# Substitutions in a nanobody designed against HypA

The target was the bacterial hydrogenase maturation nickel metallochaperone HypA.

Target sequence: MHEMAIVNNLLNECEKIAKQKNAKKINAVYVSLGRLSGVEEHYFKEAFNAFVQDENSIYYKAKLYVSVCELELFCFDCAKNCIQEKNEFICKHCSSVNVKVLKGDEMLLNSIELDV

Starting nanobody, numbered sequentially along the chain: EVQLVESGGGLVQPGGSLRLSCAASGFTISDYFMSWVRQAPGKGLEWIGRISTSGTTFYNPSLKSLVTISRDNSKNTLYLQMNSLRAEDTATYYCARDNTEPYGDAWIILGMDYWGQGTTVTVSS

Folding the sequences together gives this model.
Amino acid sequence: MHEMAIVNNLLNECEKIAKQKNAKKINAVYVSLGRLSGVEEHYFKEAFNAFVQDENSIYYKAKLYVSVCELELFCFDCAKNCIQEKNEFICKHCSSVNVKVLKGDEMLLNSIELDV
Amino acid sequence: EVQLVESGGGLVQPGGSLRLSCAASGFTISDYFMSWVRQAPGKGLEWIGRISTSGTTFYNPSLKSLVTISRDNSKNTLYLQMNSLRAEDTATYYCARDNTEPYGDAWIILGMDYWGQGTTVTVSS
Repeated sequence: MHEMAIVNNLLNECEKIAKQKNAKKINAVYVSLGRLSGVEEHYFKEAFNAFVQDENSIYYKAKLYVSVCELELFCFDCAKNCIQEKNEFICKHCSSVNVKVLKGDEMLLNSIELDV
Repeated sequence: EVQLVESGGGLVQPGGSLRLSCAASGFTISDYFMSWVRQAPGKGLEWIGRISTSGTTFYNPSLKSLVTISRDNSKNTLYLQMNSLRAEDTATYYCARDNTEPYGDAWIILGMDYWGQGTTVTVSS
């Protein structure tokens, strides 16, 4: 359900790009899934596979490539970036909780491969 | 006329290193994204990586630790450095002019319009 809506919005954006380029077909879509995006990779892939079965769509049989985007923080106390191995909002250099998220909290489109 | 000519292929032992060159003529290499692609015998094309107009490089994740792409604008030449070669790296290696375009923080991949003839790398024990 949640992943169906996310994939629908992704494919609508991909279709807009494809129309701007007068493409015949979308061949592949490359995304990164943040560890804290709330998107389950398995269900995301299943939803995508369901949408690309539409024989009348520009994305019919398009391939999906997923990479995981690690949680990255900025620490205000030591002014360093941290790539986290765990989903912890604590600076691994100085144990401060005075941090902000730089990456790893969203699903992002990396690239789209078109047949023009 | 646009031409791309690869060189530097040959026989190499497993674990060895090799640098391939791609001499471009008929256009300025730094005005385009450029890619390396390979094809193992009886297999399809496998994209290795690309270099942007600004010189930023991007790689196939499965090959990232094994390859480095660079260019020398004064010689109008693209390079592929390969390390720790394995038998599965045996292939014909092509350079290609790449039509990839930026779109915000993403890319639009539009294919490659000019290809070299390729140079063959054989990795054998």

No measurements entered this work; every structure and outcome is a computed prediction.

## Mutant 1. Ile108→Tyr

Ile108, in the binder's CDR3, lay between Ile17 and Lys21 on a target helix and Ile112 and Leu114 on a target strand. With Ile108→Tyr, predicted binding deteriorated sharply relative to the parent sequence, which was retained. The mutant could not be placed reliably on the target, so its contacts were unknown. A long aromatic side chain with a polar tip was probably a poor fit for the largely nonpolar groove between helix and strand.

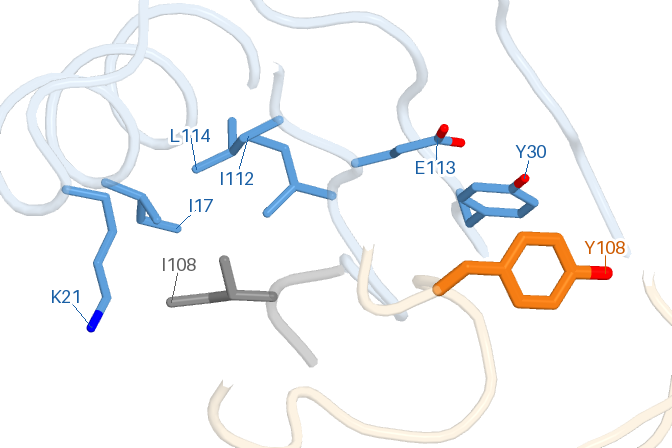
Ile108→Tyr overlaid on the parent pose, with the old side chain in gray, the new one in orange, and target residues including Ile17, Lys21, Ile112 and Leu114 in blue. These views use one predicted model apiece and draw its polar contacts as dashes; the discussion ignores those that don't recur across predictions.

## Mutant 2. Tyr103→Met and Ile109→Arg

In CDR3, Tyr103 rested on target Ile17. Binder Ile109 lay against target Ser111 and Glu113 and formed backbone hydrogen bonds with target Ile112 and Leu114. The predicted change in binding was a decrease, and neither substitution was kept. No dependable pose emerged. Replacing a β-branched residue with flexible, charged arginine may have loosened the strand pairing, although the two substitutions were not tested separately.

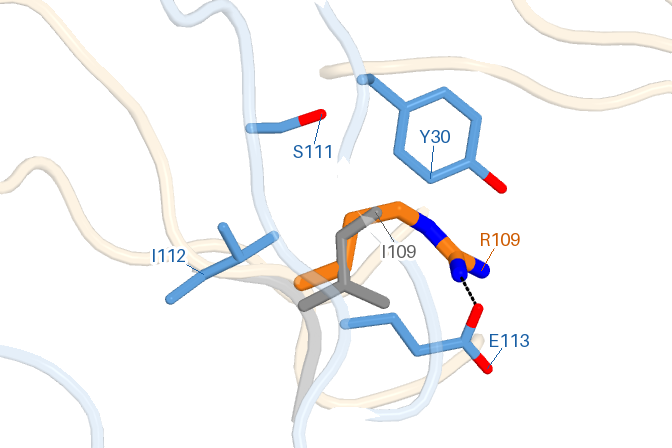
Ile109→Arg beside target Tyr30, Ser111, Ile112 and Glu113.

## Mutant 3. Ala106→Gly and Trp107→Asn

CDR3 residue Ala106 contacted target Leu109 and Asn110. Its neighbour Trp107 paired through its backbone with target Asn110 and Ile112 and leaned on target Ser111. In this binder, the substitutions greatly reduced predicted binding, and the parent sequence stood. The bound arrangement was uncertain. Glycine and asparagine both form strands poorly and offer less nonpolar surface than the residues they replaced, so either could have destabilized this segment.

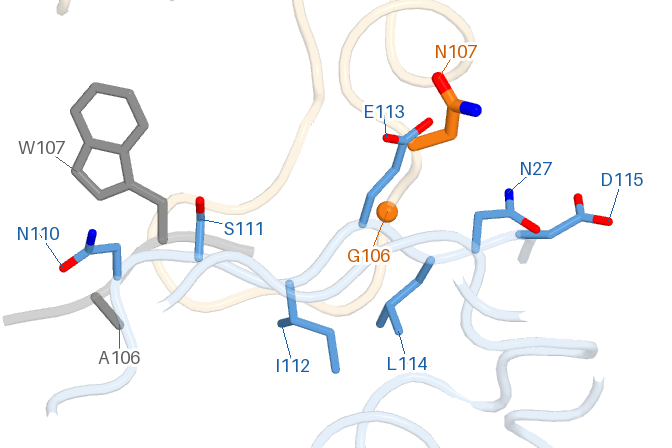
Ala106→Gly and Trp107→Asn overlaid on the parent pose, near target residues including Asn110, Ser111 and Ile112.

## Mutant 4. Ile109→Val

This substitution removed one carbon from binder Ile109, which sat against target Ser111 and Glu113 within the paired stretch of CDR3. The net result was poorer predicted binding, and isoleucine was kept. The model gave no trustworthy contacts for the mutant. Because valine is also β-branched and well suited to strands, the loss suggested that the extra reach of isoleucine mattered in addition to its backbone preference.

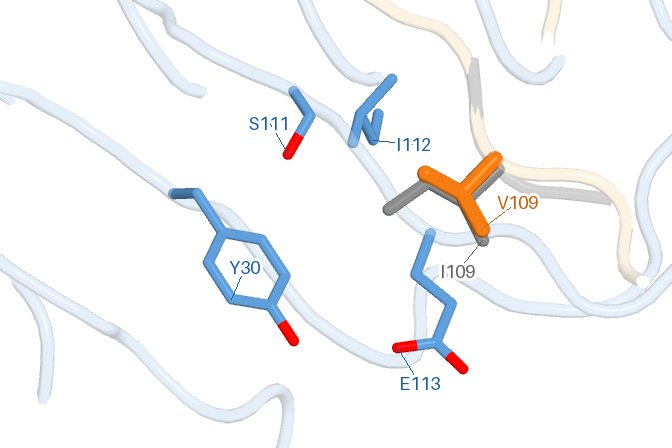
Ile109→Val with target Tyr30, Ser111, Ile112 and Glu113.

## Mutant 5. Glu101→Gln and Ile109→Trp

Glu101 in CDR3 formed a salt bridge with target Lys21, while binder Ile109 ran along the target strand from Ser111 to Leu114. When both substitutions were introduced, the predicted verdict was severe impairment, and the parent sequence was unchanged. The complex could not be modelled with confidence. Glutamine lacks the charge needed for a salt bridge, and tryptophan may have been too bulky for the site, but their shares of the loss were unresolved.

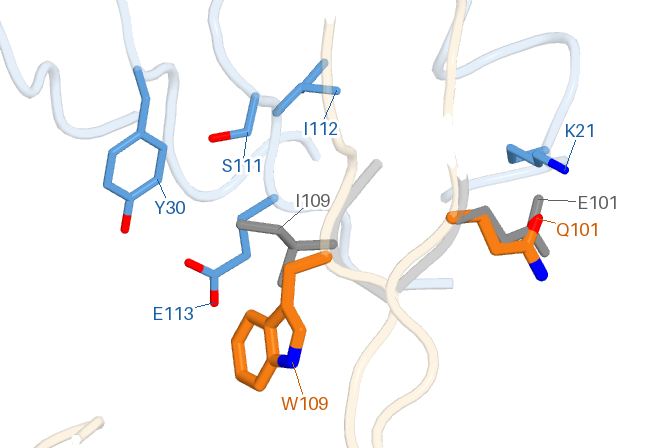
Glu101→Gln and Ile109→Trp overlaid on the parent pose, with target Lys21, Tyr30 and Ser111 to Glu113.

## Mutant 6. Ala106→Lys and Ile108→Asn

Binder Ala106 touched target Leu109 and Asn110, and binder Ile108 occupied the groove lined by target Ile17, Lys21, Ile112 and Leu114. Computed binding fell far below that of the parent sequence, and the mutant was discarded. Its position on the target was poorly defined. Charged and polar side chains are costly to bury against nonpolar surfaces, a penalty that could have applied at either position.

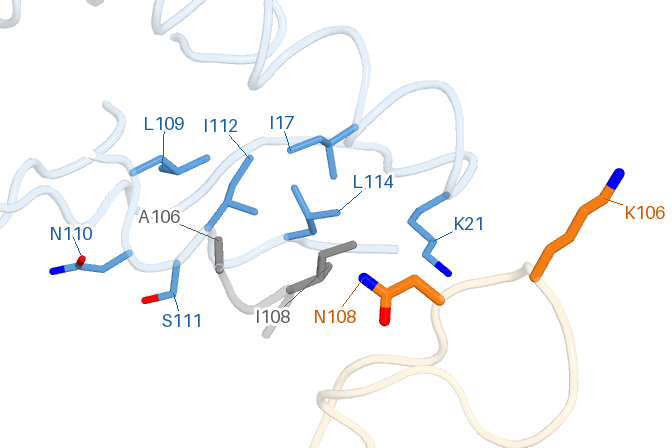
Ala106→Lys and Ile108→Asn overlaid on the parent pose, with target residues including Ile17, Lys21, Leu109 and Leu114.

## Mutant 7. Phe58→Tyr and Ala106→Ile

Phe58 in CDR2 had no persistent contact with the target, whereas Ala106 in CDR3 met target Leu109 and Asn110. The predicted change in binding was a large increase, and this mutant became the parent sequence.

The binder shifted its pose. Its Tyr58 lay across target strand residues Tyr30, Val31, Tyr65, Val66, Ser67 and Asn110, and its Ile106 kept the contacts of alanine while also reaching target Ile17. Framework residues Trp47 and Pro61 settled against target Tyr65, and Arg50 in CDR2 formed a hydrogen bond to target Tyr30. In exchange, binder Ile108 lost contact with target Ile112, and binder Leu110 with target Leu114.

The gain probably reflected an interface that now extended beyond CDR3. Isoleucine supplied more nonpolar surface beside the helix, and tyrosine added hydrogen-bonding capacity to an aromatic ring, but neither substitution could be credited alone.

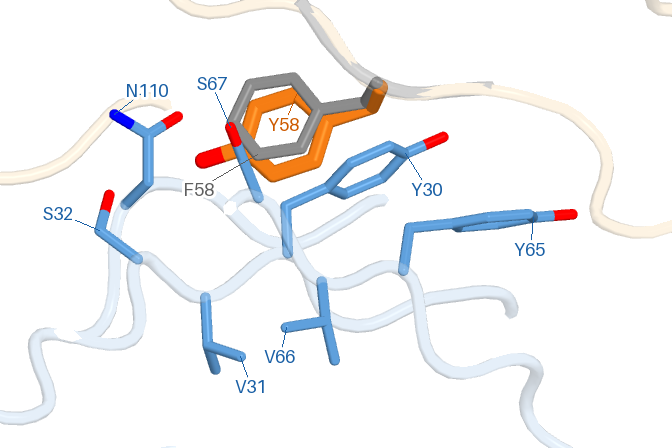
Phe58→Tyr with the earlier binder overlaid on the mutant pose, among target residues including Tyr30, Val31, Tyr65, Ser67 and Asn110.

## Mutant 8. Thr57→Arg

Thr57 in CDR2 made a backbone hydrogen bond to target Ser67. In this binder, Thr57→Arg did not appreciably alter predicted binding and was not carried forward. Arg57 only grazed target Ser67, and binder Tyr103 no longer rested on target Lys21. These contacts may have contributed little, or their loss was offset in a way the model did not reveal.

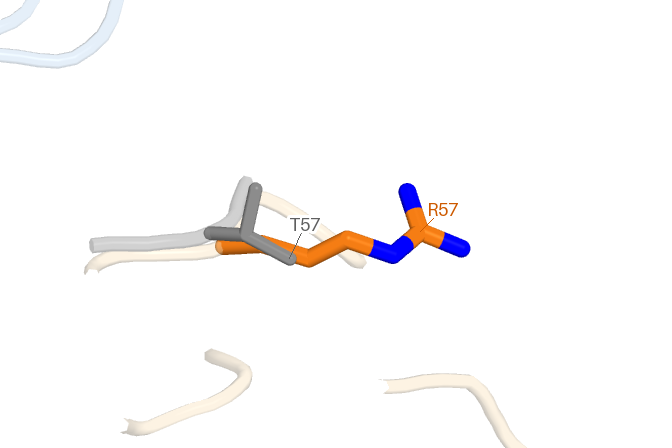
Thr57→Arg, with no target residue near enough to be drawn.

## Mutant 9. Phe33→Leu and Ile109→Thr

Phe33 in CDR1 lightly brushed target Asn110 and Ser111. Binder Ile109, still paired with the target strand, now contacted target Tyr30 as well as Ser111 and Glu113. Overall, predicted binding was much poorer, and the parent sequence was retained. No reliable complex was obtained. Threonine keeps the β-branch but is shorter and more polar than isoleucine, so a penalty would agree with the valine result; removal of the ring at position 33 may also have contributed.

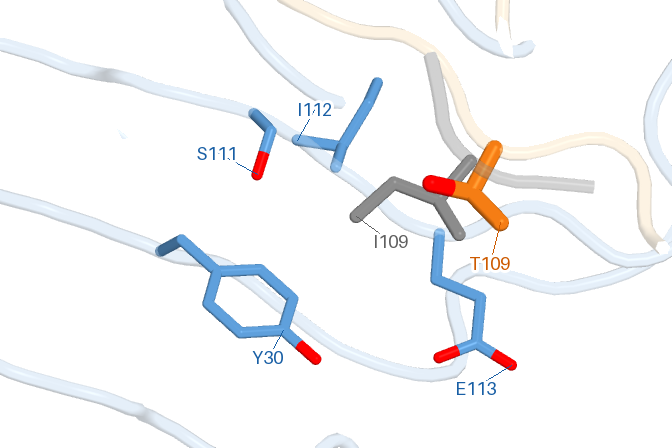
Ile109→Thr next to target Tyr30, Ser111, Ile112 and Glu113.

## Mutant 10. Ile108→Ala

In the current parent sequence, Ile108 of CDR3 nestled against target Ile17, Lys21 and Leu114. With alanine introduced, binding was expected to be strongly impaired, and the substitution was rejected. The mutant had no well-defined pose. Alanine probably left the groove underfilled. Together with the tyrosine and asparagine mutants, this pointed to a need for a medium-sized aliphatic side chain.

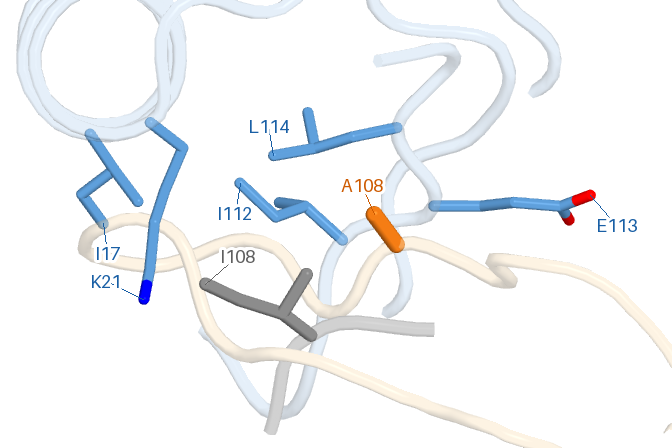
Ile108→Ala overlaid on the parent pose, with target Ile17, Lys21 and Ile112 to Leu114.

## Mutant 11. Phe33→Tyr and Tyr59→Val

Both binder residues were peripheral: Phe33 in CDR1 skimmed target Asn110 and Ser111, and Tyr59 in CDR2 made marginal contact with target Tyr65. Predicted binding deteriorated greatly against the parent sequence, and neither substitution was adopted.

Neither new residue engaged the target consistently. Binder Trp107 and Ile109 gained packing against target Ser111 and Ile112, respectively. However, binder Trp47 parted from target Tyr65, and target Tyr30 lost both its hydrogen bond with binder Arg50 and its contact with binder Tyr58. One or both of the original residues may therefore have helped to position the neighbours that covered these target tyrosines.

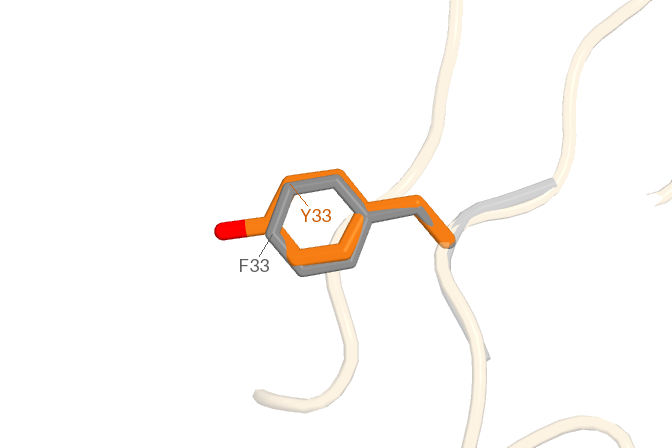
Phe33→Tyr with the earlier binder overlaid on the mutant pose and no target residue close enough to be shown.

## Mutant 12. Tyr103→Arg

Tyr103 in CDR3 lay on the target helix, contacting Ile17 and Lys21 and hydrogen bonding to Gln20. Essentially no change in binding was predicted, and tyrosine was kept. Arg103 preserved the contact with target Ile17 and the hydrogen bond to Gln20, but not the contact with Lys21. Its aliphatic stem and polar tip apparently stood in for the ring and hydroxyl of tyrosine.

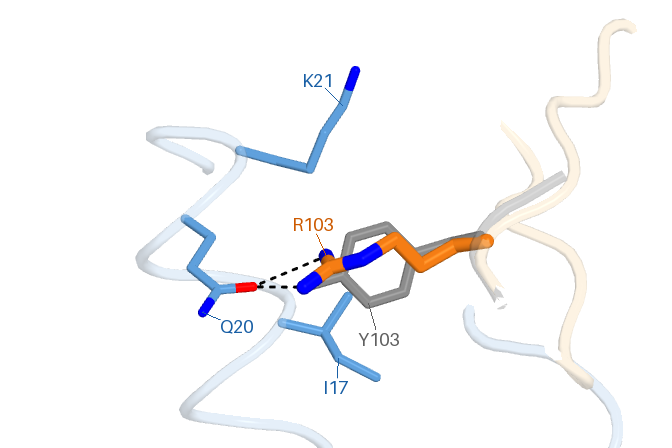
Tyr103→Arg beside target Ile17, Gln20 and Lys21.

## Mutant 13. Thr100→Ile

Thr100 in CDR3 made no lasting contact with the target. In this binder, Thr100→Ile strengthened predicted binding, and the mutant became the parent sequence. Ile100 likewise had no stable target partner, so the contacts did not explain the gain. An effect on the conformation or internal packing of the loop was one possibility.

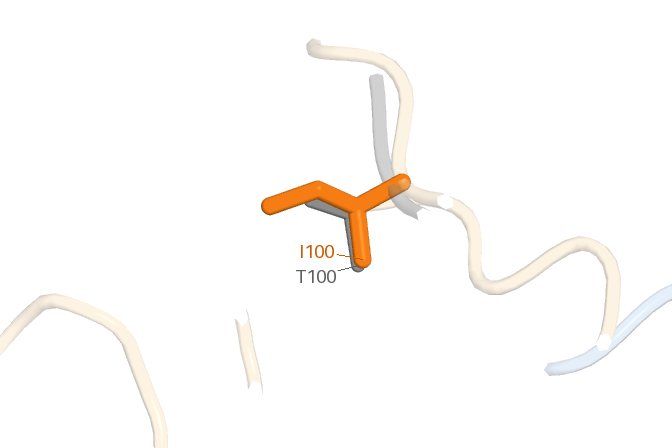
Thr100→Ile, with no target residue within drawing distance.

## Mutant 14. Thr56→Ser and Ile109→Asp

Thr56 in CDR2 just reached target Ser67. Binder Ile109 lay against target Tyr30, Ser111 and Glu113, with its backbone bonded to target Ile112 and Leu114. The net prediction was far weaker binding, and the parent sequence stayed in place. New contacts could not be assigned reliably. Aspartate forms strands poorly and would bring a negative charge close to target Glu113, making it the likelier cause, although it was not tested alone.

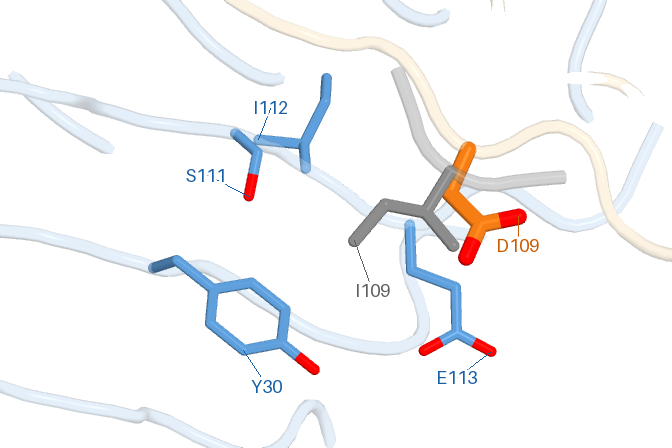
Ile109→Asp near target Tyr30, Ser111, Ile112 and Glu113.

## Mutant 15. Ser52→Val and Trp107→Tyr

Ser52 in CDR2 had no regular target contact, and Trp107 in CDR3 formed backbone hydrogen bonds with target Asn110 and Ile112. With both substitutions introduced, the predicted verdict was an improvement, and both were carried forward.

Tyr107 maintained the backbone pairing, and Val52 made slight contact with target Asn110. Elsewhere, binder Trp47 gained contact with target Tyr30, and binder Tyr58 formed a hydrogen bond to the backbone of target Val31. The pair may have let the framework and CDR2 sit more snugly on the target strands, but their individual effects were not separated.

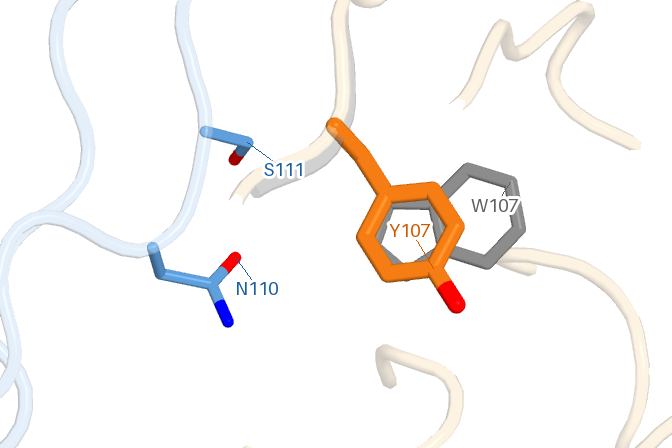
Trp107→Tyr with target Asn110 and Ser111.

## Final design and the preferences of the target

The best design was mutant 15, which carried Ser52→Val, Phe58→Tyr, Thr100→Ile, Ala106→Ile and Trp107→Tyr. Its interface was modelled with confidence, and its predicted binding was far better than that of the starting nanobody.

Final sequence: EVQLVESGGGLVQPGGSLRLSCAASGFTISDYFMSWVRQAPGKGLEWIGRIVTSGTTYYNPSLKSLVTISRDNSKNTLYLQMNSLRAEDTATYYCARDNIEPYGDIYIILGMDYWGQGTTVTVSS

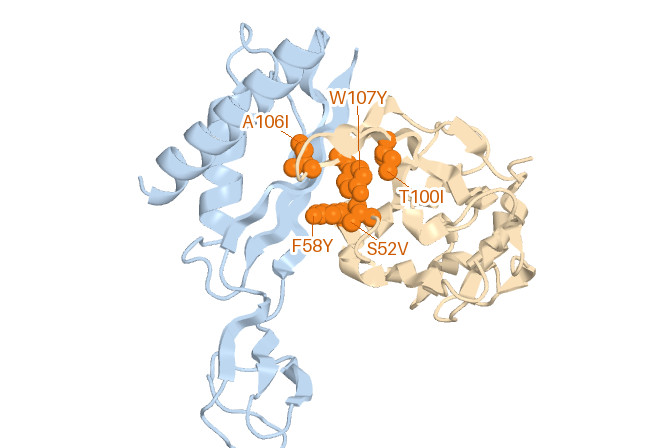
The whole final complex, with the target in pale blue, the binder in pale orange, and side chains that differ from the starting nanobody as orange spheres.

The predictions favored a CDR3 that paired with the target strand from Asn110 to Leu114 through the backbones of binder residues 107 and 109. An aromatic residue suited position 107, and isoleucines at 106, 108 and 109 supplied the packing, the first two reaching target Ile17 and the third target Tyr30. Along the target helix, binder Glu101 provided a negative charge opposite Lys21, and position 103 accepted tyrosine or arginine, each combining nonpolar contact with a hydrogen bond to target Gln20.

They also favored coverage of the patch around target Tyr30 and Tyr65, with binder Tyr58 offering both a ring and a hydrogen bond, supported by binder Trp47, Arg50 and Pro61. Away from the contact surface, isoleucine was preferred to threonine at binder position 100.

The clearest changes to avoid in the binder were a much larger or smaller residue at 108 and even a slight shortening at 109. On the less direct evidence of double mutants, the predictions also argued against polar, charged or bulky residues at 109, against glycine or lysine at 106, against asparagine at 107 or 108, and against the combined replacement of Phe33 and Tyr59 at the rim of the interface.